# A minibinder at the arginine repressor interface

Target, the arginine repressor from Propionibacteriaceae: MASPTRAGRLATLRQLLAEARYTSQGELIDALAEEGIVVSQPTLSKDLLELGAVRQRAVGGALVYAEALEAGESAALEKLARLCAELLQSIRHAGTQILVRTPPGAAQYFASYLDLAGLPGVLGTIAGDDTVLVIATDNEAANRTVGCISEMTKSGRPAVREDS

Starting minibinder, 88 residues: SDDDDDDLIITFKDVDGLKVDLVTLLSKEEVEEVIKKNRDFLIKLISLAAKFMDETGSKYLRARARLFYGNKLYRFRFRLRRKKKKKS

Here is the predicted structure of the unmutated complex.
């Protein structure tokens, strides 16, 4: 491979992170070189940030680099559910737009978990100080999202996605 | 050199004195392709953010968007600010 694309490099890096055995960026650089990909440490560091890579305990106790798992959406949904119970002051929608009110200073925090939770039909958010505007794909998605958030506000527990 | 890659801040558009910055580690070329594919949605998102700032009086907002390009999902973060003190 003469010169890897960024996409190709990121794909290879994901494969290495899945091995859960690299304890330093130097080890990752060496492993990438074994795959024919040469990167500087600053470039690797930015790649790791882009992938959302973290250091976590592997079997055996060593801290290794690993990609944050898709279970991260499940963990984010659990956190969002608690935030709904703790922070949601009101929720309404008009068409595809959902308006969420929070205490002052909490809106961006709430919106970050709403984004990480990956709720189906949510395209994006706009967050100020005490208000989040959530943008859904269509009116039905907005209705489902409001229902999901309202249920989590009551229970403090994730709403189950498979009930459509 | 690829050693100089820092966070990329792209001024997305200057609309009604609103500065919109995208913060990302993606290359400029990759960002431009994702933006081109999602142009209509991003224009709508920025317009909604500007309206939101006007209605609430906010000078600073963050927006997040889930954008598809090819078979990948990208999460983009935007910083929106009203322009002030830039000048005279």
């Amino acid at each position: 491979m003469a010169s890897p694309t960024r996409a190709g490099r990121l794909a290879t890096l994901r494969q290495l992170l899945a091995e859960a055995r690299y304890t330093s960026q130097g080890e990752l650089i060496d492993a990438l070189a074994e795959e024919g990909i040469v990167v500087s440490q600053p470039t690797l560091s930015k790649d790791l940030l882009e992938l959302g890579a973290v250091r976590q305990r592997a079997v055996g106790g060593a801290l290794v680099y690993a990609e944050a798992l898709e279970a991260g959406e499940s963990a984010a949904l659990e956190k969002l559910a608690r935030l709904c119970a703790e922070l949601l002051q009101s929720i309404r929608h008009a068409g595809t737009q959902i308006l969420v009110r929070t205490p002052p200073g909490a809106a961006q925090y709430f919106a970050s978990y709403l984004d990480l939770a990956g709720l189906p039909g949510v395209l994006g958010t706009i967050a100020g100080d005490d208000t989040v505007l959530v943008i859904a794909t269509d009116n039905e998605a907005a209705n489902r999202t409001v229902g999901c958030i309202s249920e989590m506000t009551k229970s403090g527990r994730p709403a189950v996605r498979e009930d459509s | 050199s690829d050693d100089d890659d820092d966070d990329l801040i792209i001024t997305f558009k200057d609309v009604d004195g609103l500065k919109v910055d995208l913060v990302t580690l993606l290359s400029k070329e990759e960002v431009e392709e994702v933006i081109k594919k999602n142009r209509d949605f991003l224009i709508k998102l920025i317009s909604l953010a500007a309206k939101f700032m006007d209605e609430t009086g906010s000078k600073y907002l963050r927006a997040r968007a889930r954008l598809f390009y090819g078979n990948k999902l990208y999460r983009f973060r935007f910083r929106l600010r009203r322009k002030k003190k830039k000048k005279s």

The site centred on a target strand running from L123 to A127. Binder strand 3 paired with it through backbone hydrogen bonds from R62, R64 and R66, while binder L45, A49 and F52 (helix 1) and L61 and A63 (strand 3) gathered around target I126. On strand 4, binder R75 formed salt bridges with target E73 and D115.

All structures and outcomes here came from prediction rather than measurement. Each round modified the baseline, meaning the best design so far.

## Helix 1 and the paired strand

Round 1 tested L48S, which was predicted to impair binding severely. The helix 1 leucine had rested against target Q97 and I135. Serine hydrogen-bonded to Q97 but no longer reached I135, and binder F52 lost contact with target I126. The new polar bond apparently could not repay the lost packing.

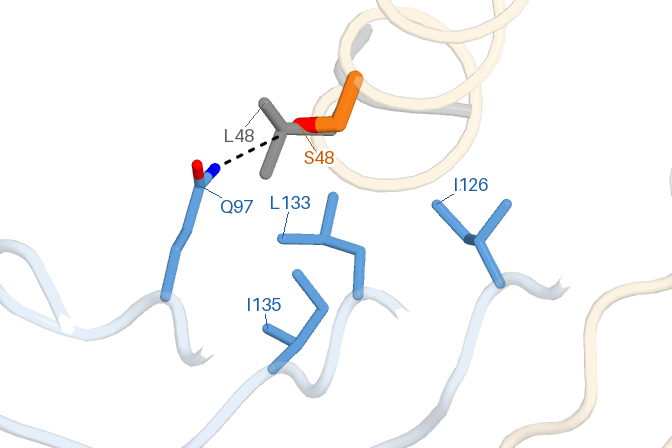
L48S, with the old side chain in gray, the new one in orange, and target Q97, I126, L133 and I135 in blue. These views use one predicted model apiece and draw its polar contacts as dashes; a bond that most other predictions lack is treated as absent in the text.

In round 2, A49R/L61Y/R66S gave a far lower predicted affinity. The variant could not be placed reliably on the target. Binder A49 and L61 had both touched target I126, where larger residues may not fit, and serine lacks the reach that let R66 hydrogen-bond to the backbone of target L119 and V122. The three effects could not be separated.

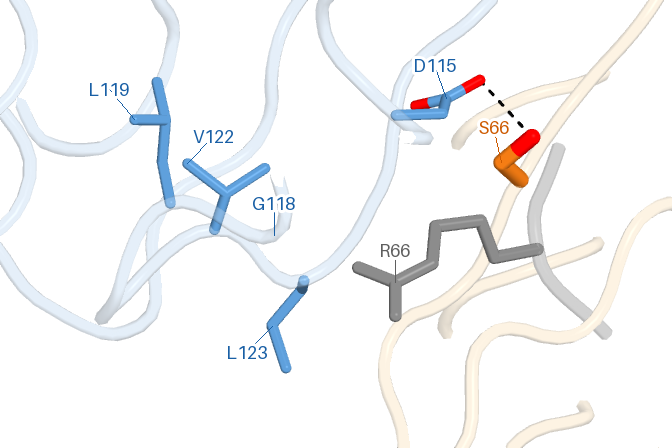
R66S with target D115, G118, L119, V122 and L123.

## The N-terminal loop and strand 3

With D7E in round 3, predicted affinity stayed about level. Neither acidic side chain held a lasting contact from this loop position. The binder shifted and its R75 gained a hydrogen bond to the backbone of target D115, without evident benefit, and the substitution was not kept.

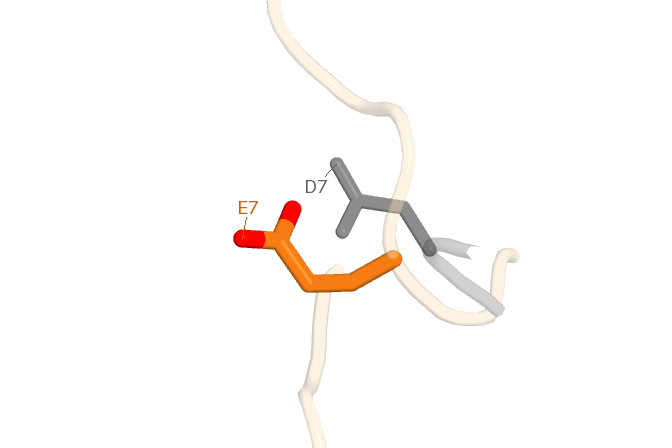
D7E, with the old binder overlaid on the new pose and no target residue near enough to show.

Round 4 introduced D3L/L61M/A63Y and was expected to hurt greatly. No dependable binding arrangement emerged. Binder D3 had made no lasting contact, whereas L61 and A63 had lain against target I126. A tyrosine in an alanine's space could have pushed the paired strands apart, although that substitution was never tested alone.

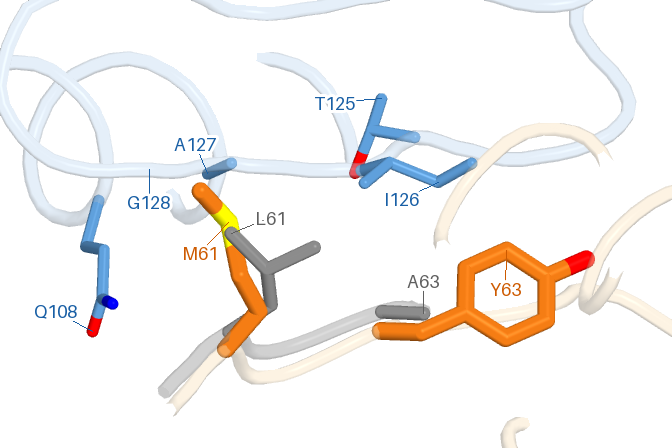
L61M and A63Y overlaid on the earlier pose, with target Q108 and T125 to G128.

R66E, in round 5, was predicted to destabilize the complex substantially. Glutamate preserved the strand pairing with target L123 but lost arginine's contact with target G118 and its hydrogen bonds to the L119 and V122 backbone. A carboxylate cannot donate hydrogen bonds to backbone carbonyls, which probably mattered here. The binder also shifted, gaining contacts with target A53 and K46 while its F41, L48 and A49 each lost a packing contact.

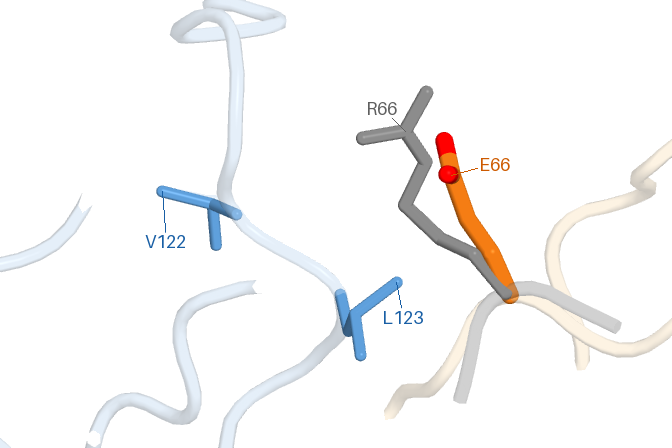
R66E beside target V122 and L123, with the old binder overlaid on the new pose.

## The loops and helix 1

Round 6 combined D2N/D7S/D16N and performed much like the baseline in silico. It removed three negative charges from loop positions that did not engage the target before or after. Binder L48 picked up target L133 as the pose moved, but the baseline stayed as it was.

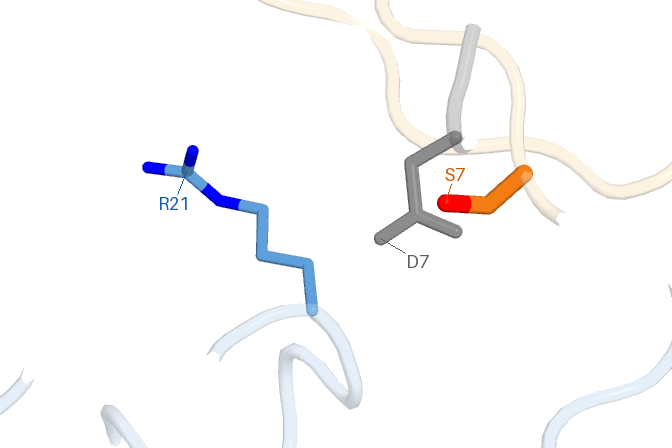
D7S near target R21, with the old binder overlaid on the new pose.

Round 7 tried E30L, which was expected neither to help nor to hurt. The pose shifted, but neither side chain at this helix 1 position settled against the target, so the added hydrophobic surface presumably had no partner.

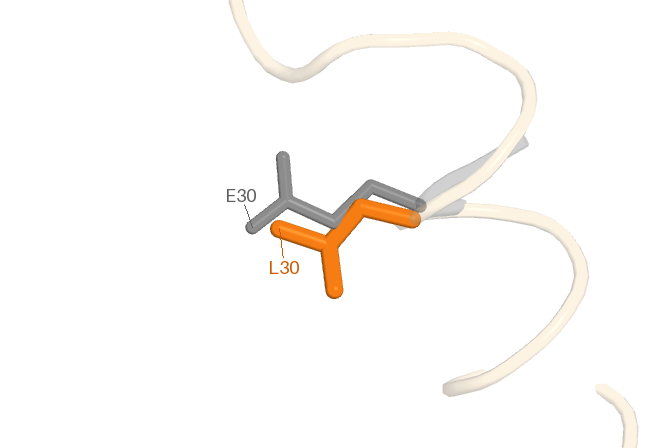
E30L, with the old binder overlaid on the new pose and no target residue within drawing range.

F41P/A49N/L61V, in round 8, underperformed heavily in silico and left the binder's placement uncertain. All three positions had belonged to the hydrophobic interface, with F41 against target L123 and the other two against target I126. Proline can distort a helix, asparagine brings a polar group into nonpolar surroundings, and valine has less reach than leucine. Any of these could have contributed.

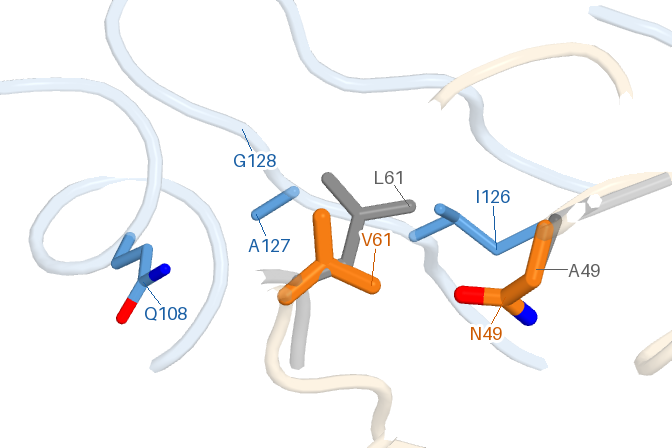
L61V and A49N overlaid on the earlier pose, with target Q108, I126, A127 and G128.

## The strand arginines and binder position 48

For round 9, the substitutions were D3E/D6P/R66Y, and predicted affinity was much lower. The two loop positions remained unengaged. Tyrosine kept the backbone pairing with target L123 and leaned on that residue, but lost the bonds to target L119 and V122. In the shifted pose, binder T56 met target T131 while binder L48 left target Q97. Together with round 5, this suggested that arginine's long, hydrogen-donating side chain was hard to replace.

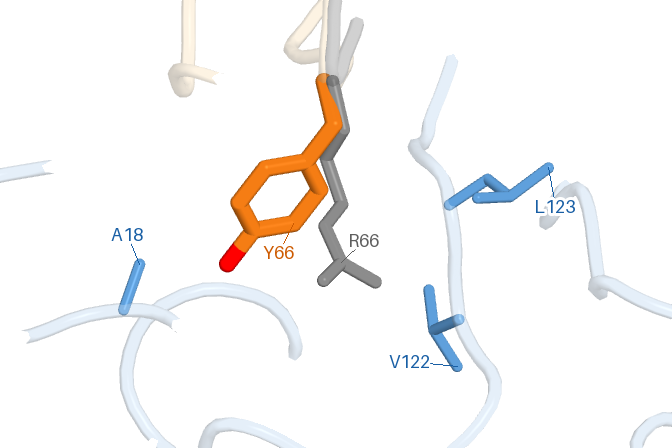
R66Y with target A18, V122 and L123, the old binder overlaid on the new pose.

Round 10 made R75W and was predicted to impair binding. Tryptophan lay against target D115 but could not reproduce the salt bridges to that residue and target E73. Binder A49 also lost target I126, and binder R66 lost target G118. This acidic patch seemed better served by positive charge than by aromatic bulk.

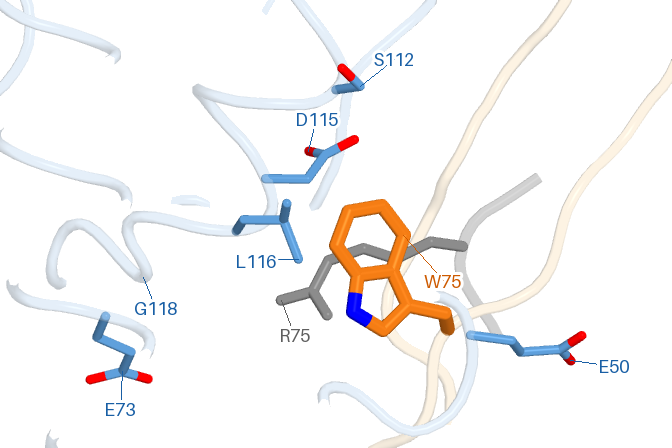
R75W among target E50, E73, S112, D115, L116 and G118.

In round 11, L48K underperformed the baseline in silico. Lysine still touched target Q97 and I135, so the contacts alone did not explain the drop. One possibility was the cost of holding a charged group beside a nonpolar side chain.

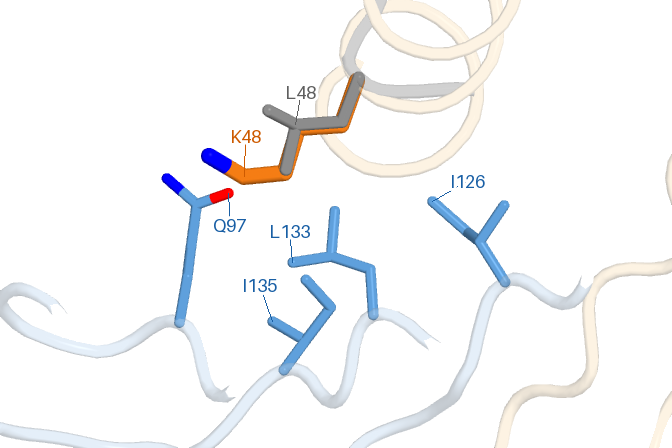
L48K with target Q97, I126, L133 and I135.

Round 12 brought together L61K/R66A/R75Y, which was predicted to destabilize the complex greatly. The binder adopted a different pose. Its K61 had no lasting partner, A66 touched target D115 and paired with target T125 instead of L123, and Y75 only grazed target A18, with both salt bridges gone. Removing a hydrophobic contact and two arginines at once probably left too little to hold the strands in register.

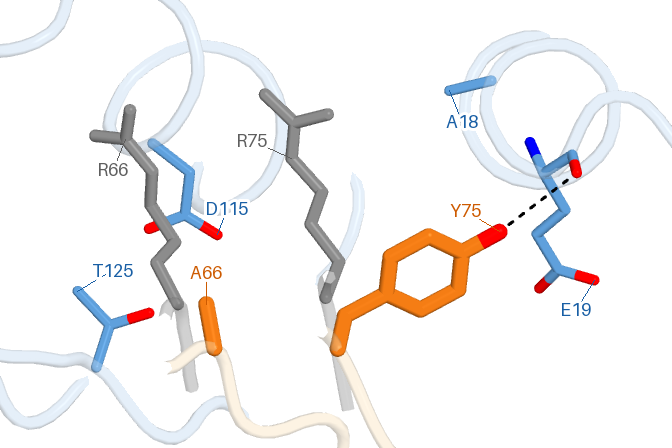
R66A and R75Y with target A18, E19, D115 and T125, the old binder overlaid on the new pose.

## The loops, helix 1 and the strand edge

D5S left predicted binding essentially unchanged in round 13. The pose moved, but neither aspartate nor serine engaged the target, in line with the tolerance this loop had shown in rounds 3 and 6.

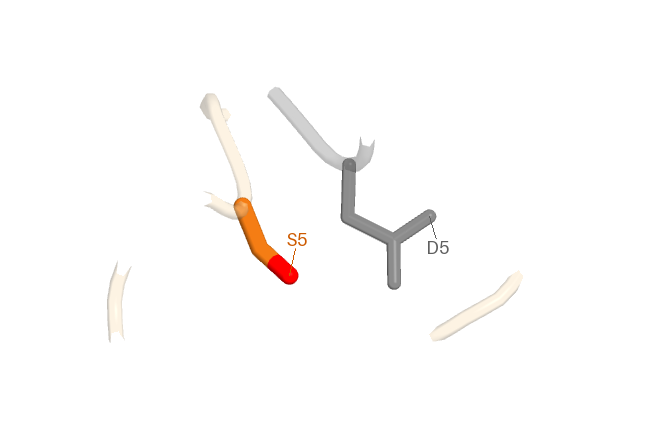
D5S, with the old binder overlaid on the new pose and no target residue close enough to appear.

Round 14 tested L48E, and predicted affinity was lower. Glutamate hydrogen-bonded to target Q97 but gave up I135, and binder R66 lost target G118. New contacts elsewhere, with target S45, K46 and E50, did not make up the difference. Across serine, lysine and glutamate, the likeliest reading was that this position favored nonpolar bulk, which the two longer side chains partly supplied.

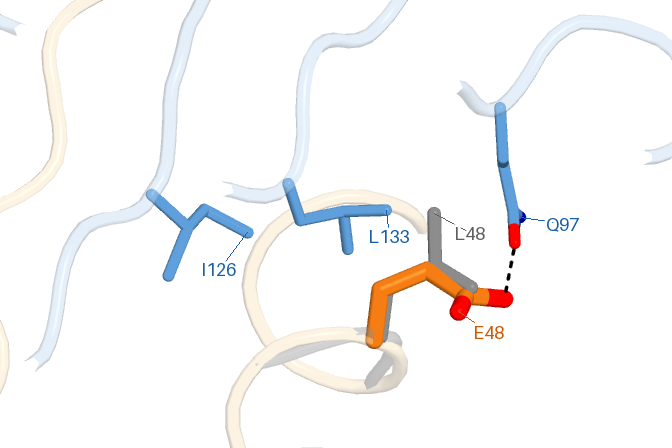
L48E with target Q97, I126 and L133, the old binder overlaid on the new pose.

In round 15, L25K/L48E/R66P was expected to hurt severely, and no trustworthy pose was found. Binder L25, in a loop, had held no lasting contact, while L48E had already underperformed alone. Proline at binder position 66 removed both the arginine side chain and the backbone NH available for strand pairing, which plausibly deepened the loss.

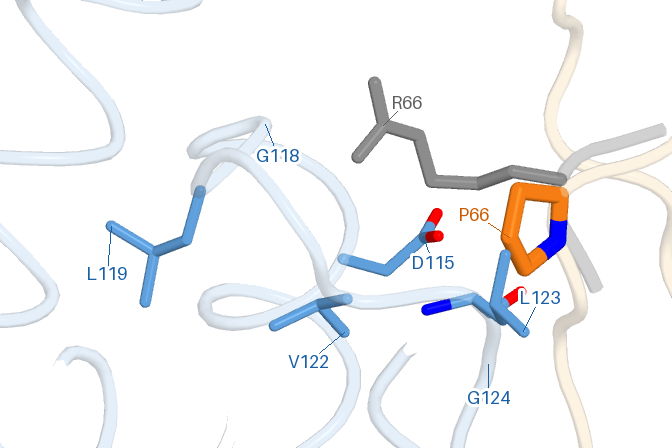
R66P overlaid on the earlier pose, with target D115, G118, L119 and V122 to G124.

## Strand 1 and the rim of the hydrophobic patch

Round 16 applied L8R to the baseline, still the starting design, and was predicted to improve binding. The strand 1 leucine had not engaged the target, and arginine only brushed target Q25 and Q41. As the pose shifted, however, binder R66 exchanged its contact with target G118 for a salt bridge to target E73, so the benefit may have been indirect. L8R was carried forward.

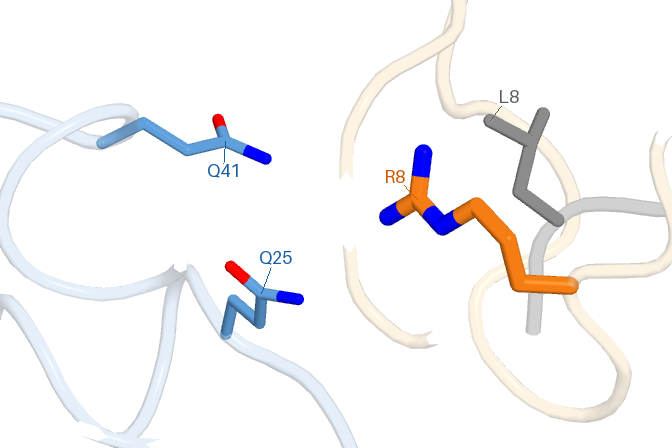
L8R near target Q25 and Q41, with the old binder overlaid on the new pose.

Round 17 added D4Y/T56F/R62V, which outperformed the L8R baseline in silico. Loop position 4 remained free of the target. On helix 1, where threonine had made no lasting contact, F56 settled against target L99 and T131. Binder V62 kept the packing with target Q108 and the backbone bond to target A127. Phenylalanine may have extended the hydrophobic interface, and β-branched valine generally suits a strand, but no substitution could be credited individually. All three were kept.

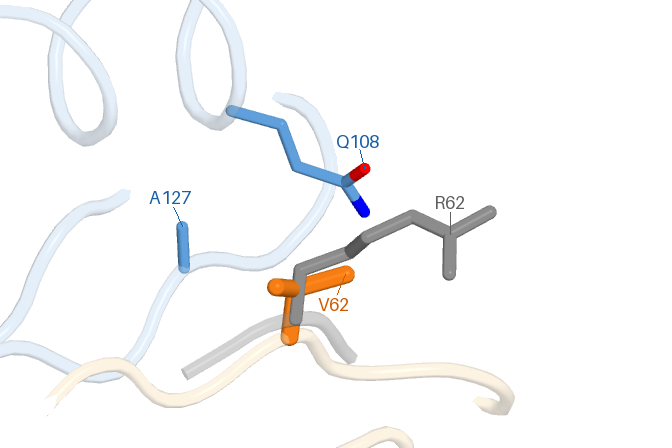
R62V beside target Q108 and A127.

## The assembled interface

The best design overall carried D4Y/L8R/T56F/R62V. Its predicted affinity was far higher than that of the starting design, and its interface was modelled with confidence.

Final sequence: SDDYDDDRIITFKDVDGLKVDLVTLLSKEEVEEVIKKNRDFLIKLISLAAKFMDEFGSKYLVARARLFYGNKLYRFRFRLRRKKKKKS

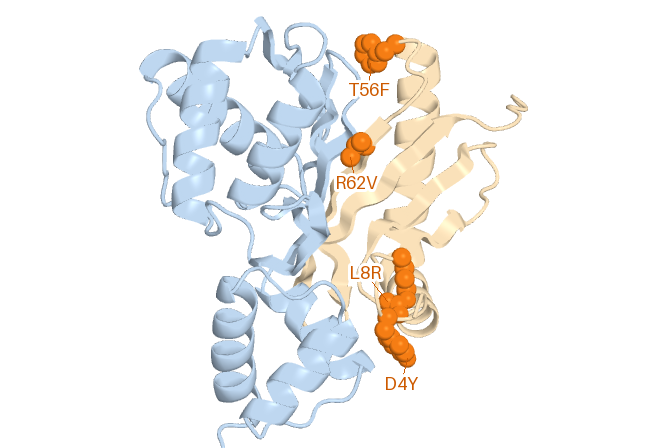
The whole final complex, with the target in pale blue, the binder in pale orange, and side chains that differ from the start as orange spheres.

The predictions favored a binder that paired a strand with target L123, T125 and A127, through binder positions 66, 64 and 62, and covered the adjoining surface with nonpolar side chains. Binder L45, A49, F52, L61 and A63 surrounded target I126, with the small alanines probably allowing a close fit. Around them, binder F41 met target L123, L48 met target I135, and F56 met target L99 and T131. Leucine was preferred over every replacement tried at binder position 48, whereas position 62 kept its backbone bond with either arginine or valine.

Beside that patch, the predictions favored arginine at binder positions 66 and 75. In the final model, the first hydrogen-bonded to the backbone of target D115 and the second formed a salt bridge with its side chain. Binder L26, Y74 and F76 also covered target L49, and binder D6 and K72 formed salt bridges with target R55 and E50, though no round isolated their contributions.

The changes to avoid, on these predictions, were small polar or charged residues at binder position 48 and the loss of R66 or R75. Bulky or polar residues facing target I126, and proline in the contacting helix or strand, also looked unfavorable, although that evidence came only from combined substitutions.